# Side-chain changes in a nanobody against a Eubacteriales methyltransferase

The surface that this nanobody covers on its target, a Eubacteriales methyltransferase (possibly a single domain of it), comprises one face of a helix, the edge of a neighbouring strand and the loop between them. CDR1, CDR2 and part of the framework meet the helix, while CDR3 runs along the strand. All structures and outcomes here come from computation, and no affinity has been measured.

Target sequence: MNKLTIEIYLPAVLQRFDVQVPADMKLSQITQLVSEALAQLSGSLYSADTFPILCDQKSGEILNINMTAWDLGLRNGSRLMLI

Starting nanobody: QVQLVESGGGLVQAGDSLRLSCAASGRTSGIYVMAWFRQAPGKEREFVAAILRSSDRTYYADSVRGRFTISKDNAKNTVNLRMNSLKSEDTAIYYCAALVYVPTRDRRRGKLTLYWGQGTQVTVSS

Here is the predicted structure of the unmutated complex.
Amino acid sequence: MNKLTIEIYLPAVLQRFDVQVPADMKLSQITQLVSEALAQLSGSLYSADTFPILCDQKSGEILNINMTAWDLGLRNGSRLMLI
Amino acid sequence: QVQLVESGGGLVQAGDSLRLSCAASGRTSGIYVMAWFRQAPGKEREFVAAILRSSDRTYYADSVRGRFTISKDNAKNTVNLRMNSLKSEDTAIYYCAALVYVPTRDRRRGKLTLYWGQGTQVTVSS
Repeated sequence: MNKLTIEIYLPAVLQRFDVQVPADMKLSQITQLVSEALAQLSGSLYSADTFPILCDQKSGEILNINMTAWDLGLRNGSRLMLI
Repeated sequence: QVQLVESGGGLVQAGDSLRLSCAASGRTSGIYVMAWFRQAPGKEREFVAAILRSSDRTYYADSVRGRFTISKDNAKNTVNLRMNSLKSEDTAIYYCAALVYVPTRDRRRGKLTLYWGQGTQVTVSS
């Protein structure tokens, strides 16, 4: 299983997380789980009650999480933001 | 590193119940979420259920809500999936997954890794 390491910036707590994801799995399958883990790690300063939005950190483009990391052209070191 | 081993799969008839188990070993202190996914032949892997480490909060896919129950046994580092009222569309390989956090020396940075088991087959005949 090919894996990618992407960087997710969480502005709610001003922290960055390196996240290892399967390149061939839809991001929607893991985004909710990552959001829940980050909520626990932040001591609940970040809430997973809202629908999570994943976007490119540089361009602000909202990613279609029904696509795989490979389909989106993500690669090791890709920088994303989770709102 | 975390290793996950699923068990409890099998062949059952529609309407039956089945219990899956997943045993975690290795560096389990970093596990923040345990989850079940499934994959039917020719289909994409899909989320089924998850349970959080620090609370008993659970999450379910709409297709299984009310029929499946996820639970954990922290003393044995296991997570279970009780599947009731099984349907033919529940036929799939069921995968255990664990989302593991590892801190780095930089306090503003951490690592999240999603580990997978080998899967256990569940077949529901009509």

Numbering is sequential along each chain and follows no antibody scheme. Residues belong to the binder unless marked as the target's. Each step modifies, and is compared with, the best design so far, called the reference.

## Step 1: L112Y

L112Y, in CDR3, underperforms in silico. L112 forms backbone hydrogen bonds with target D18 and Q20 and rests its side chain against target V19 and L38. The variant cannot be placed reliably, perhaps because tyrosine is too large and polar for this site between strand and helix.

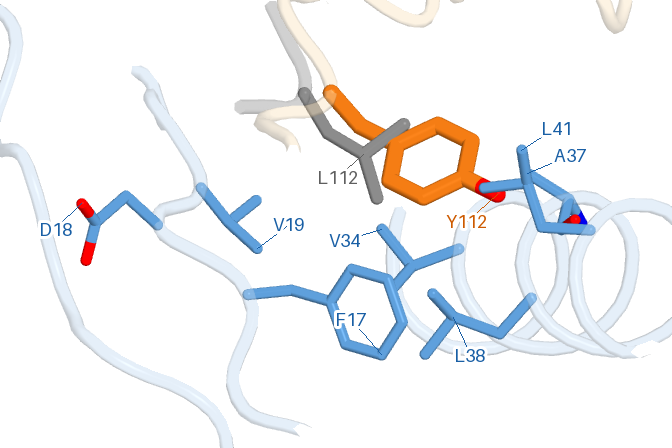
L112Y overlaid on the earlier pose, with the old side chain gray, the new one orange and target residues, including V19 and L38, blue. Here and below, any dashes link polar atoms that lie close in one sampled model; a bond that most other predictions lack is treated as absent in the text.

## Step 2: L52Y/R107G/R108H

L52Y/R107G/R108H is predicted to diminish binding. In the reference, L52 of CDR2 lies against target Q40, while in CDR3 R107 grazes target Q15 and R108 pairs with the backbone of target R16. The variant has no dependable modelled position, so the cause remains open.

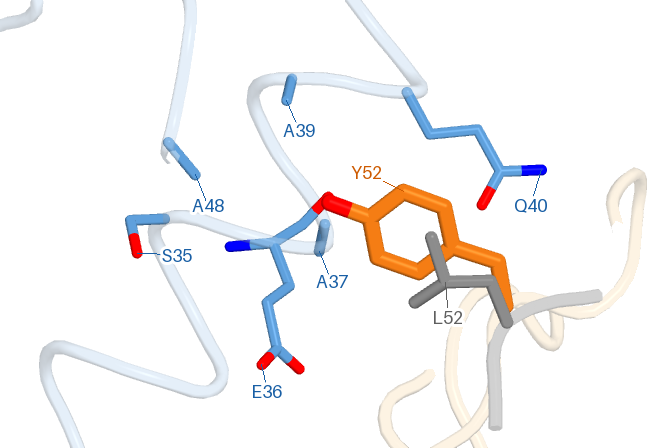
L52Y beside target E36, A37 and Q40.

## Step 3: L52G

With L52G, the nanobody is expected to be a much stronger binder, and it becomes the reference. Glycine only brushes target E36 and Q40, but in CDR1, Y32 gains contact with target A37 and V33 with target E36. Framework F47 shifts its packing from target L33 to Q29, and E44 loses its salt bridge to target K26. Removing the leucine plausibly lets the neighbouring loop settle against the helix.

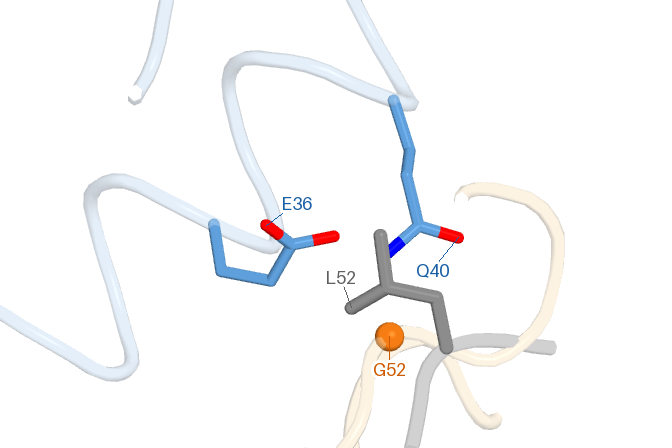
L52G with target E36 and Q40.

## Step 4: A35D/L99I/R108F

The A35D/L99I/R108F variant is less likely to bind, by the model. In CDR1, D35 presses on target L33, which alanine scarcely reached. In CDR3, I99 keeps target L33 but loses V34, and F108 retains the backbone bond to target R16. A carboxylate against a hydrophobic side chain may be costly, although its effect is not isolated.

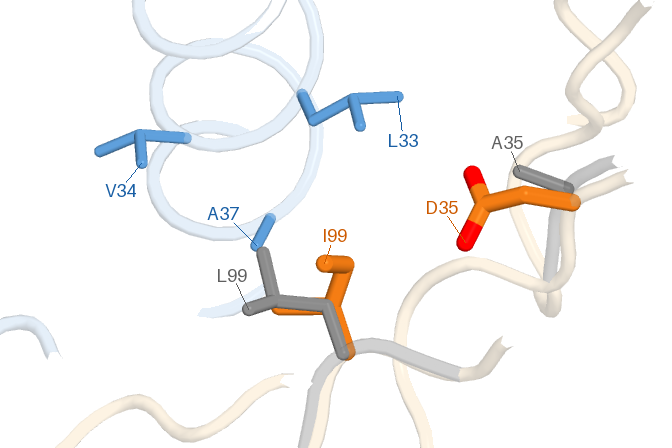
L99I and A35D near target L33, V34 and A37.

## Step 5: Y32Q/G52S/G110R

Y32Q/G52S/G110R underperforms badly in silico and yields no trustworthy complex. In the reference, Y32 covers target A37, Q40 and L41, and G110 pairs with the backbone of target R16 and D18. A less hydrophobic residue at 32, or crowding at either former glycine, could be responsible.

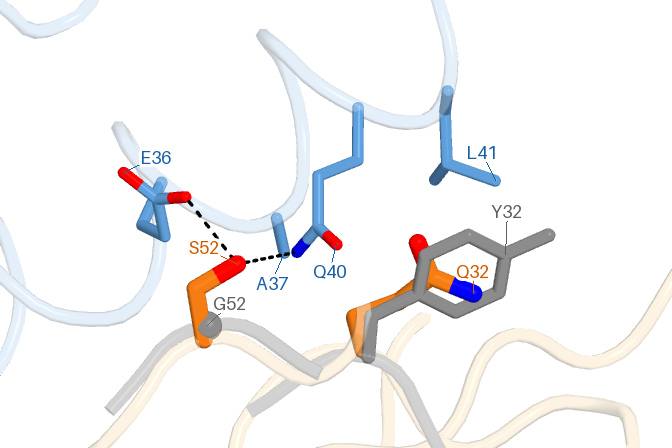
Y32Q and G52S with target E36, A37, Q40 and L41.

## Step 6: Y32L

Y32L leaves predicted binding about the same, and the reference stands. Leucine keeps the contacts with target A37, Q40 and L41, including the backbone hydrogen bond to Q40. Neither the ring nor the hydroxyl of tyrosine appears necessary.

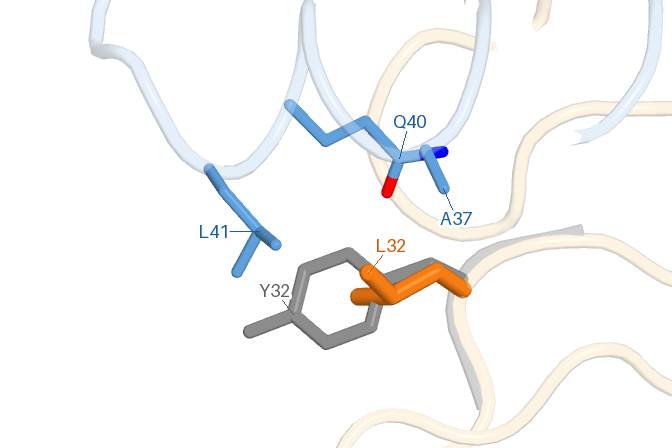
Y32L against target A37, Q40 and L41.

## Step 7: V33K/S54Q/R109D

V33K/S54Q/R109D is expected to give a far weaker binder, whose placement is uncertain. V33 normally sits against target E36 and A37, S54 hydrogen-bonds to target Q40, and R109 forms salt bridges with target E7 and D18. Aspartate would probably be repelled by that acidic pair, though the longer side chains at 33 and 54 may also interfere.

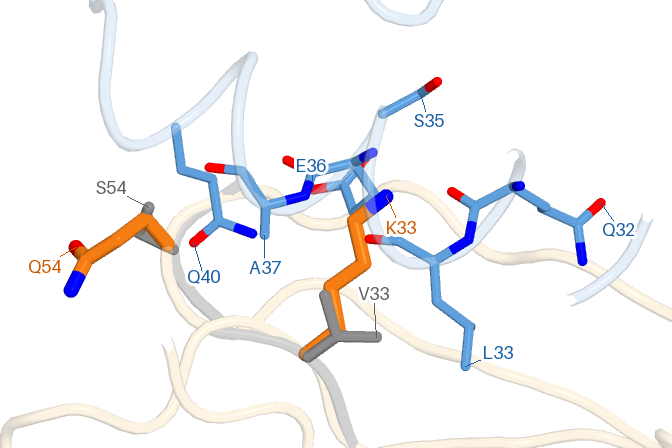
V33K and S54Q overlaid on the earlier pose, near target E36, A37 and Q40.

## Step 8: A50V/R109H/G110W

A50V/R109H/G110W is predicted to diminish binding sharply. A50 of CDR2 only skims target L33 in the reference, and no reliable arrangement emerges for the variant. Histidine, mostly neutral, is unlikely to replace the salt bridges of R109, and tryptophan at 110 may obstruct pairing with the strand.

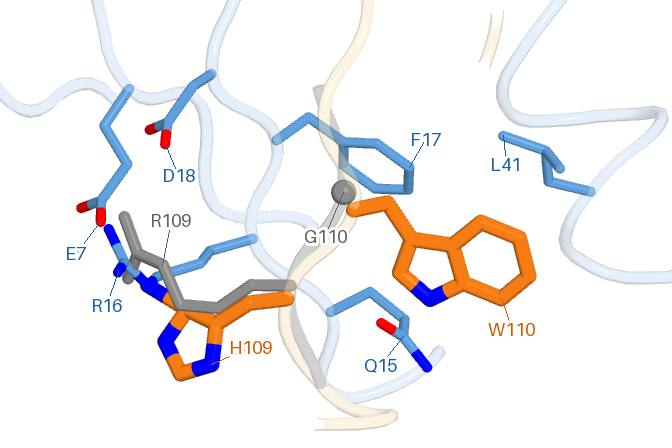
G110W and R109H near target E7, R16, F17 and D18.

## Step 9: Y59L/L99G/L114I

Y59L/L99G/L114I makes the nanobody far less likely to bind, by the model, and leaves its position unresolved. The changes remove the Y59 hydroxyl, at a residue that hydrogen-bonds to target E36, and the L99 side chain that covers target L33 and V34. They also reshape L114, which meets target M25 and L33. Any of these could matter.

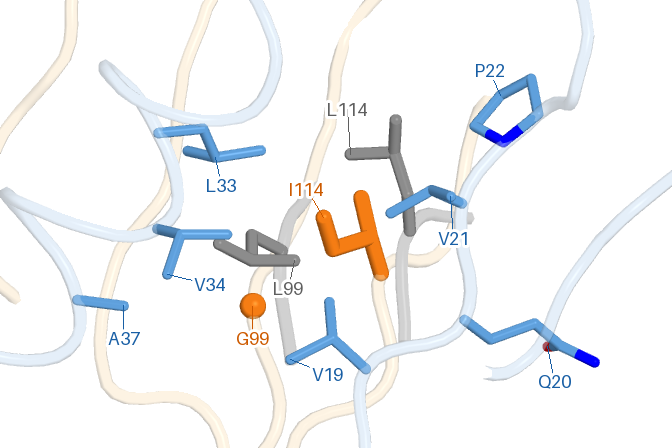
L114I and L99G with target Q20, P22, L33 and V34.

## Step 10: R53N/Y59N/L112Y

In silico, R53N/Y59N/L112Y underperforms by a wide margin, again without a credible complex. R53 hardly reaches target Q40, whereas Y59 lies along target Q32 and E36. L112Y was already unfavourable alone, and shortening residue 59 may add to the penalty.

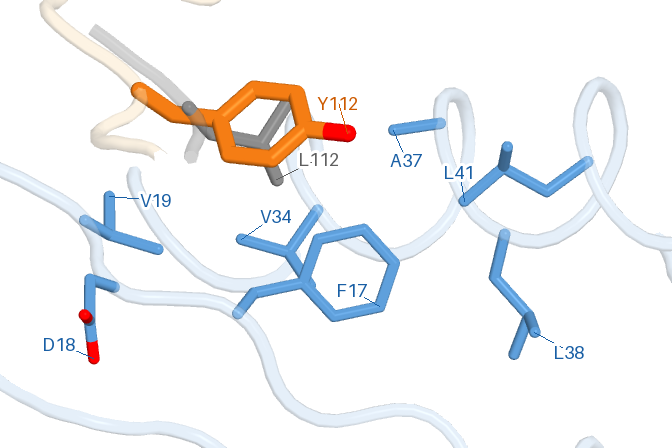
L112Y among target F17, V19, V34 and L38.

## Step 11: R53W

R53W performs on a par with the reference in silico and is not retained at this step. Tryptophan, like arginine, makes only glancing contact with target Q40, which suggests that this CDR2 side chain is peripheral.

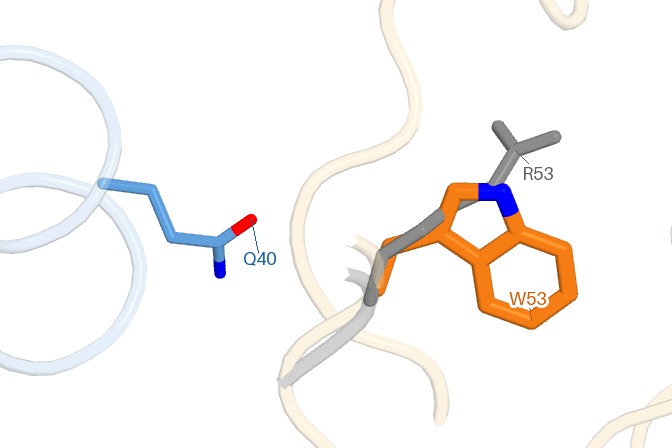
R53W beside target Q40.

## Step 12: Y32F/V33Y/R53H

The Y32F/V33Y/R53H variant is expected to be a much weaker binder, and its orientation is undetermined. Positions 32 and 53 have each tolerated another residue, so suspicion falls on V33Y. Its ring may not fit where valine meets target E36 and A37, but it is not tested alone.

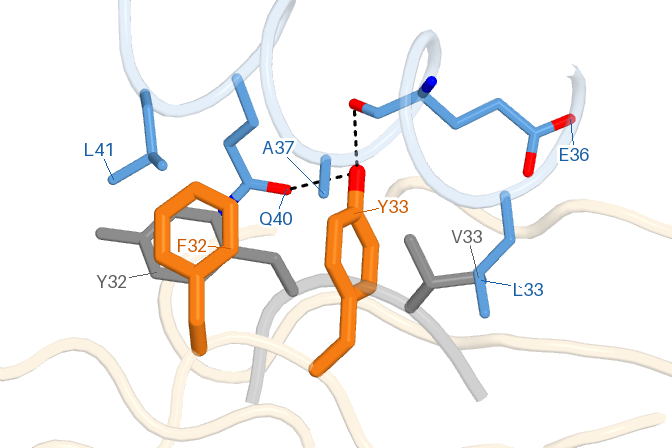
Y32F and V33Y near target E36, A37, Q40 and L41.

## Step 13: D56G/G110P/L114F

D56G/G110P/L114F is predicted to boost binding, and all three changes enter the reference. F114 gives up a backbone bond to target Q20 but adds target V21 and P22 to its contacts with M25 and L33. P110 keeps the backbone bond to target D18, loses that to R16, and leans on target Q15 and F17. Residue 56 has no persistent contact before or after. Broader hydrophobic coverage by CDR3 is a plausible explanation, though the credit cannot be divided.

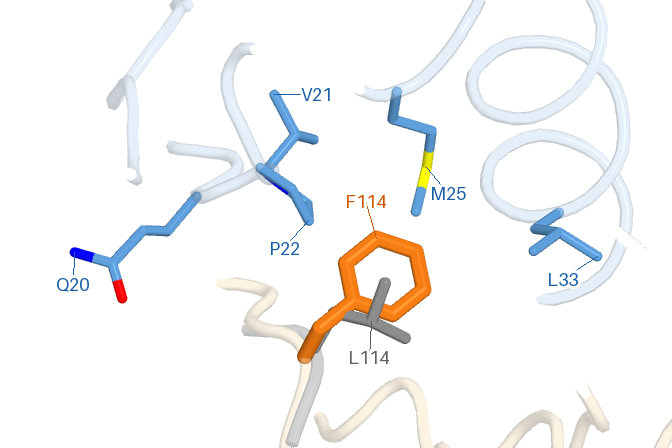
L114F with target V21, P22, M25 and L33.

## Step 14: Y32A/G52S/R108G

After Y32A/G52S/R108G, the design is much less likely to bind, by the model. A32 keeps target A37 and the backbone bond to Q40 but no longer packs against Q40 or L41, and G108 loses a backbone bond to target Q15. S52 gains hydrogen bonds to target E36 and Q40, yet V33 loses its packing with target A37, and Y59 with target E36. The new polar contacts apparently do not offset these losses.

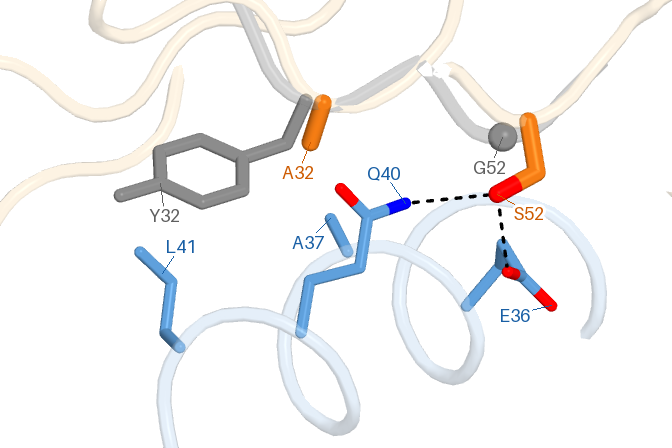
Y32A and G52S beside target E36, A37, Q40 and L41.

## Step 15: Y32F/S54Y/F114L

Y32F/S54Y/F114L underperforms in silico. F32 preserves the tyrosine's contacts, while Y54 trades a side-chain hydrogen bond to target Q40 for packing. L114 recovers the backbone bond to target Q20 but withdraws from target V21, P22 and L33. The changes at 54 and 114 are thus the likelier causes.

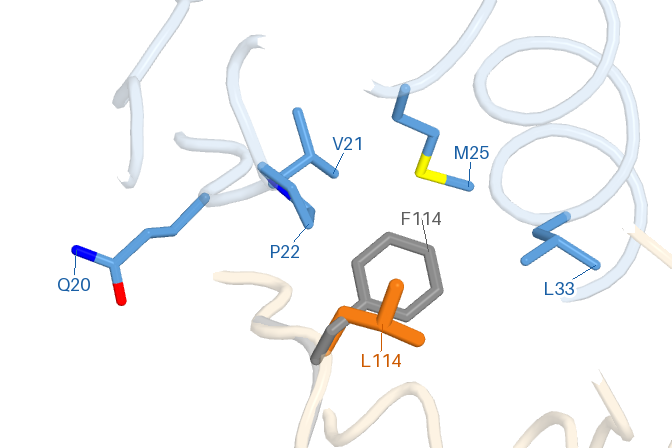
F114L near target Q20, V21, P22, M25 and L33.

## Step 16: F114V

F114V alone is predicted to diminish binding greatly. Valine loses the contacts with target V21, P22, M25 and L33 and merely grazes target K3 and Q20. It appears too short to reach this hydrophobic patch.

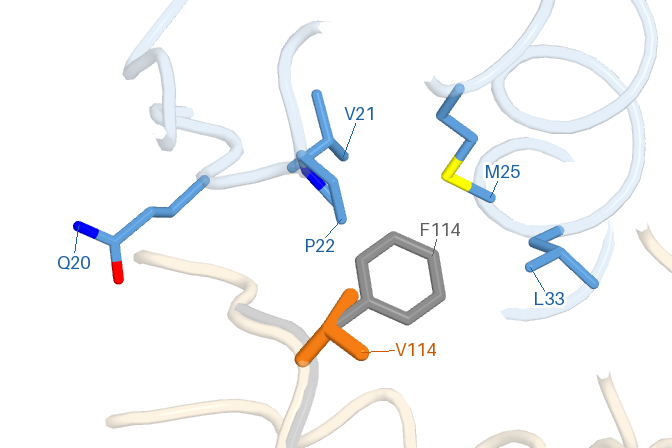
F114V with target Q20, V21, P22, M25 and L33.

## Step 17: Y32F/L99A/K111E

From Y32F/L99A/K111E, a far weaker binder is expected, with no well-defined complex. In the reference, L99 spans target L33, V34 and A37, and K111 lies against target Q20. Since F32 kept its contacts in step 15, truncation at 99 or charge reversal at 111 seems the more probable cause.

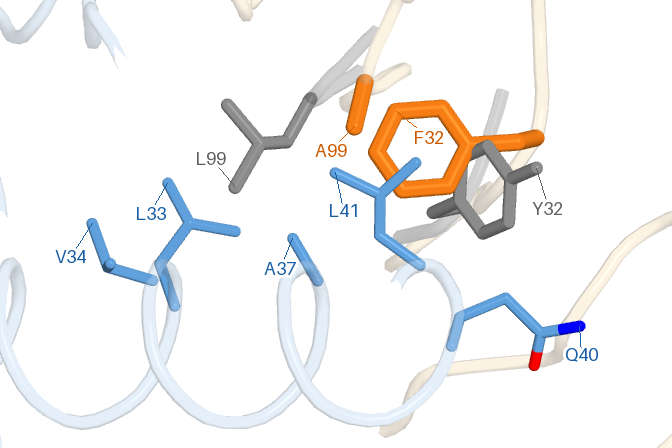
Y32F and L99A along target L33, V34, A37, Q40 and L41.

## Step 18: Y32L/R53W/S55T

Y32L/R53W/S55T outperforms the reference in silico and replaces it. L32 and W53 reproduce their predecessors' contacts, and T55, like serine, hydrogen-bonds to target E36 and touches target Q40. Elsewhere, Y101 loses target L41 and K111 loses target Q20, so the contacts do not explain the gain. Y32L and R53W were each neutral on an earlier reference, leaving S55T or a combined effect as possibilities.

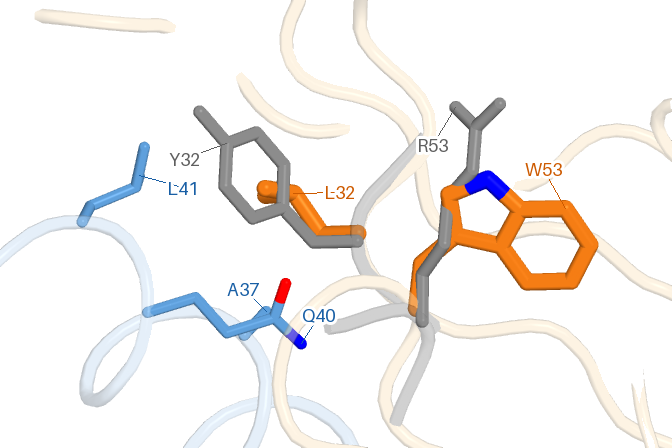
Y32L and R53W near target A37, Q40 and L41.

## The design with Y32L/L52G/R53W/S55T/D56G/G110P/L114F

The best design combines steps 3, 13 and 18. By the model, it is far more likely to bind than the starting nanobody, and its interface is predicted with confidence.

Final nanobody: QVQLVESGGGLVQAGDSLRLSCAASGRTSGILVMAWFRQAPGKEREFVAAIGWSTGRTYYADSVRGRFTISKDNAKNTVNLRMNSLKSEDTAIYYCAALVYVPTRDRRRPKLTFYWGQGTQVTVSS

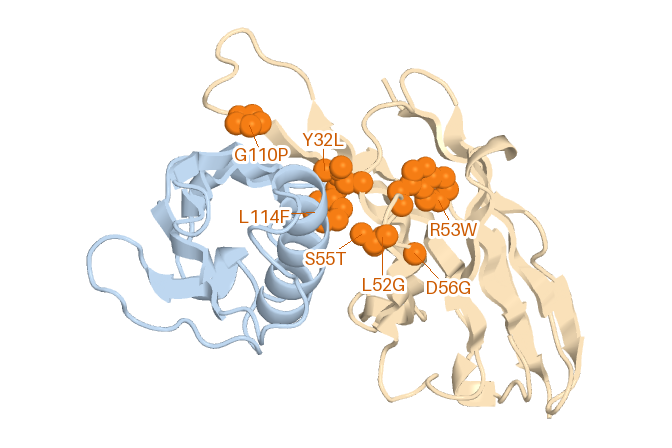
The whole final complex, with the target pale blue, the binder pale orange and side chains that differ from the start as orange spheres.

## What this target wants from a binder

Along the helix, the predictions favor hydrophobic side chains of suitable size: leucine or tyrosine at 32 over target A37, Q40 and L41, valine at 33, and leucine at 99 over target L33 and V34. Glycine at 52 is the clearest single gain, probably because it leaves room. Nearby, S54, T55, R57 and Y59 supply polar partners for target E36 and Q40.

Along the strand, they favor backbone pairing through P110 and L112, with R109 facing the acidic target E7 and D18. The patch at target V21, P22, M25 and L33 is best served, among the residues tried, by phenylalanine at 114, flanked by framework F37 and W116.

Single changes argue against tyrosine at 112 and valine at 114. With less certainty, because the changes came in groups, the predictions also disfavor bulky residues at 33 or 110, aspartate at 35, a restored side chain at 52, smaller residues at 59 or 99, and loss of the positive charge at 109.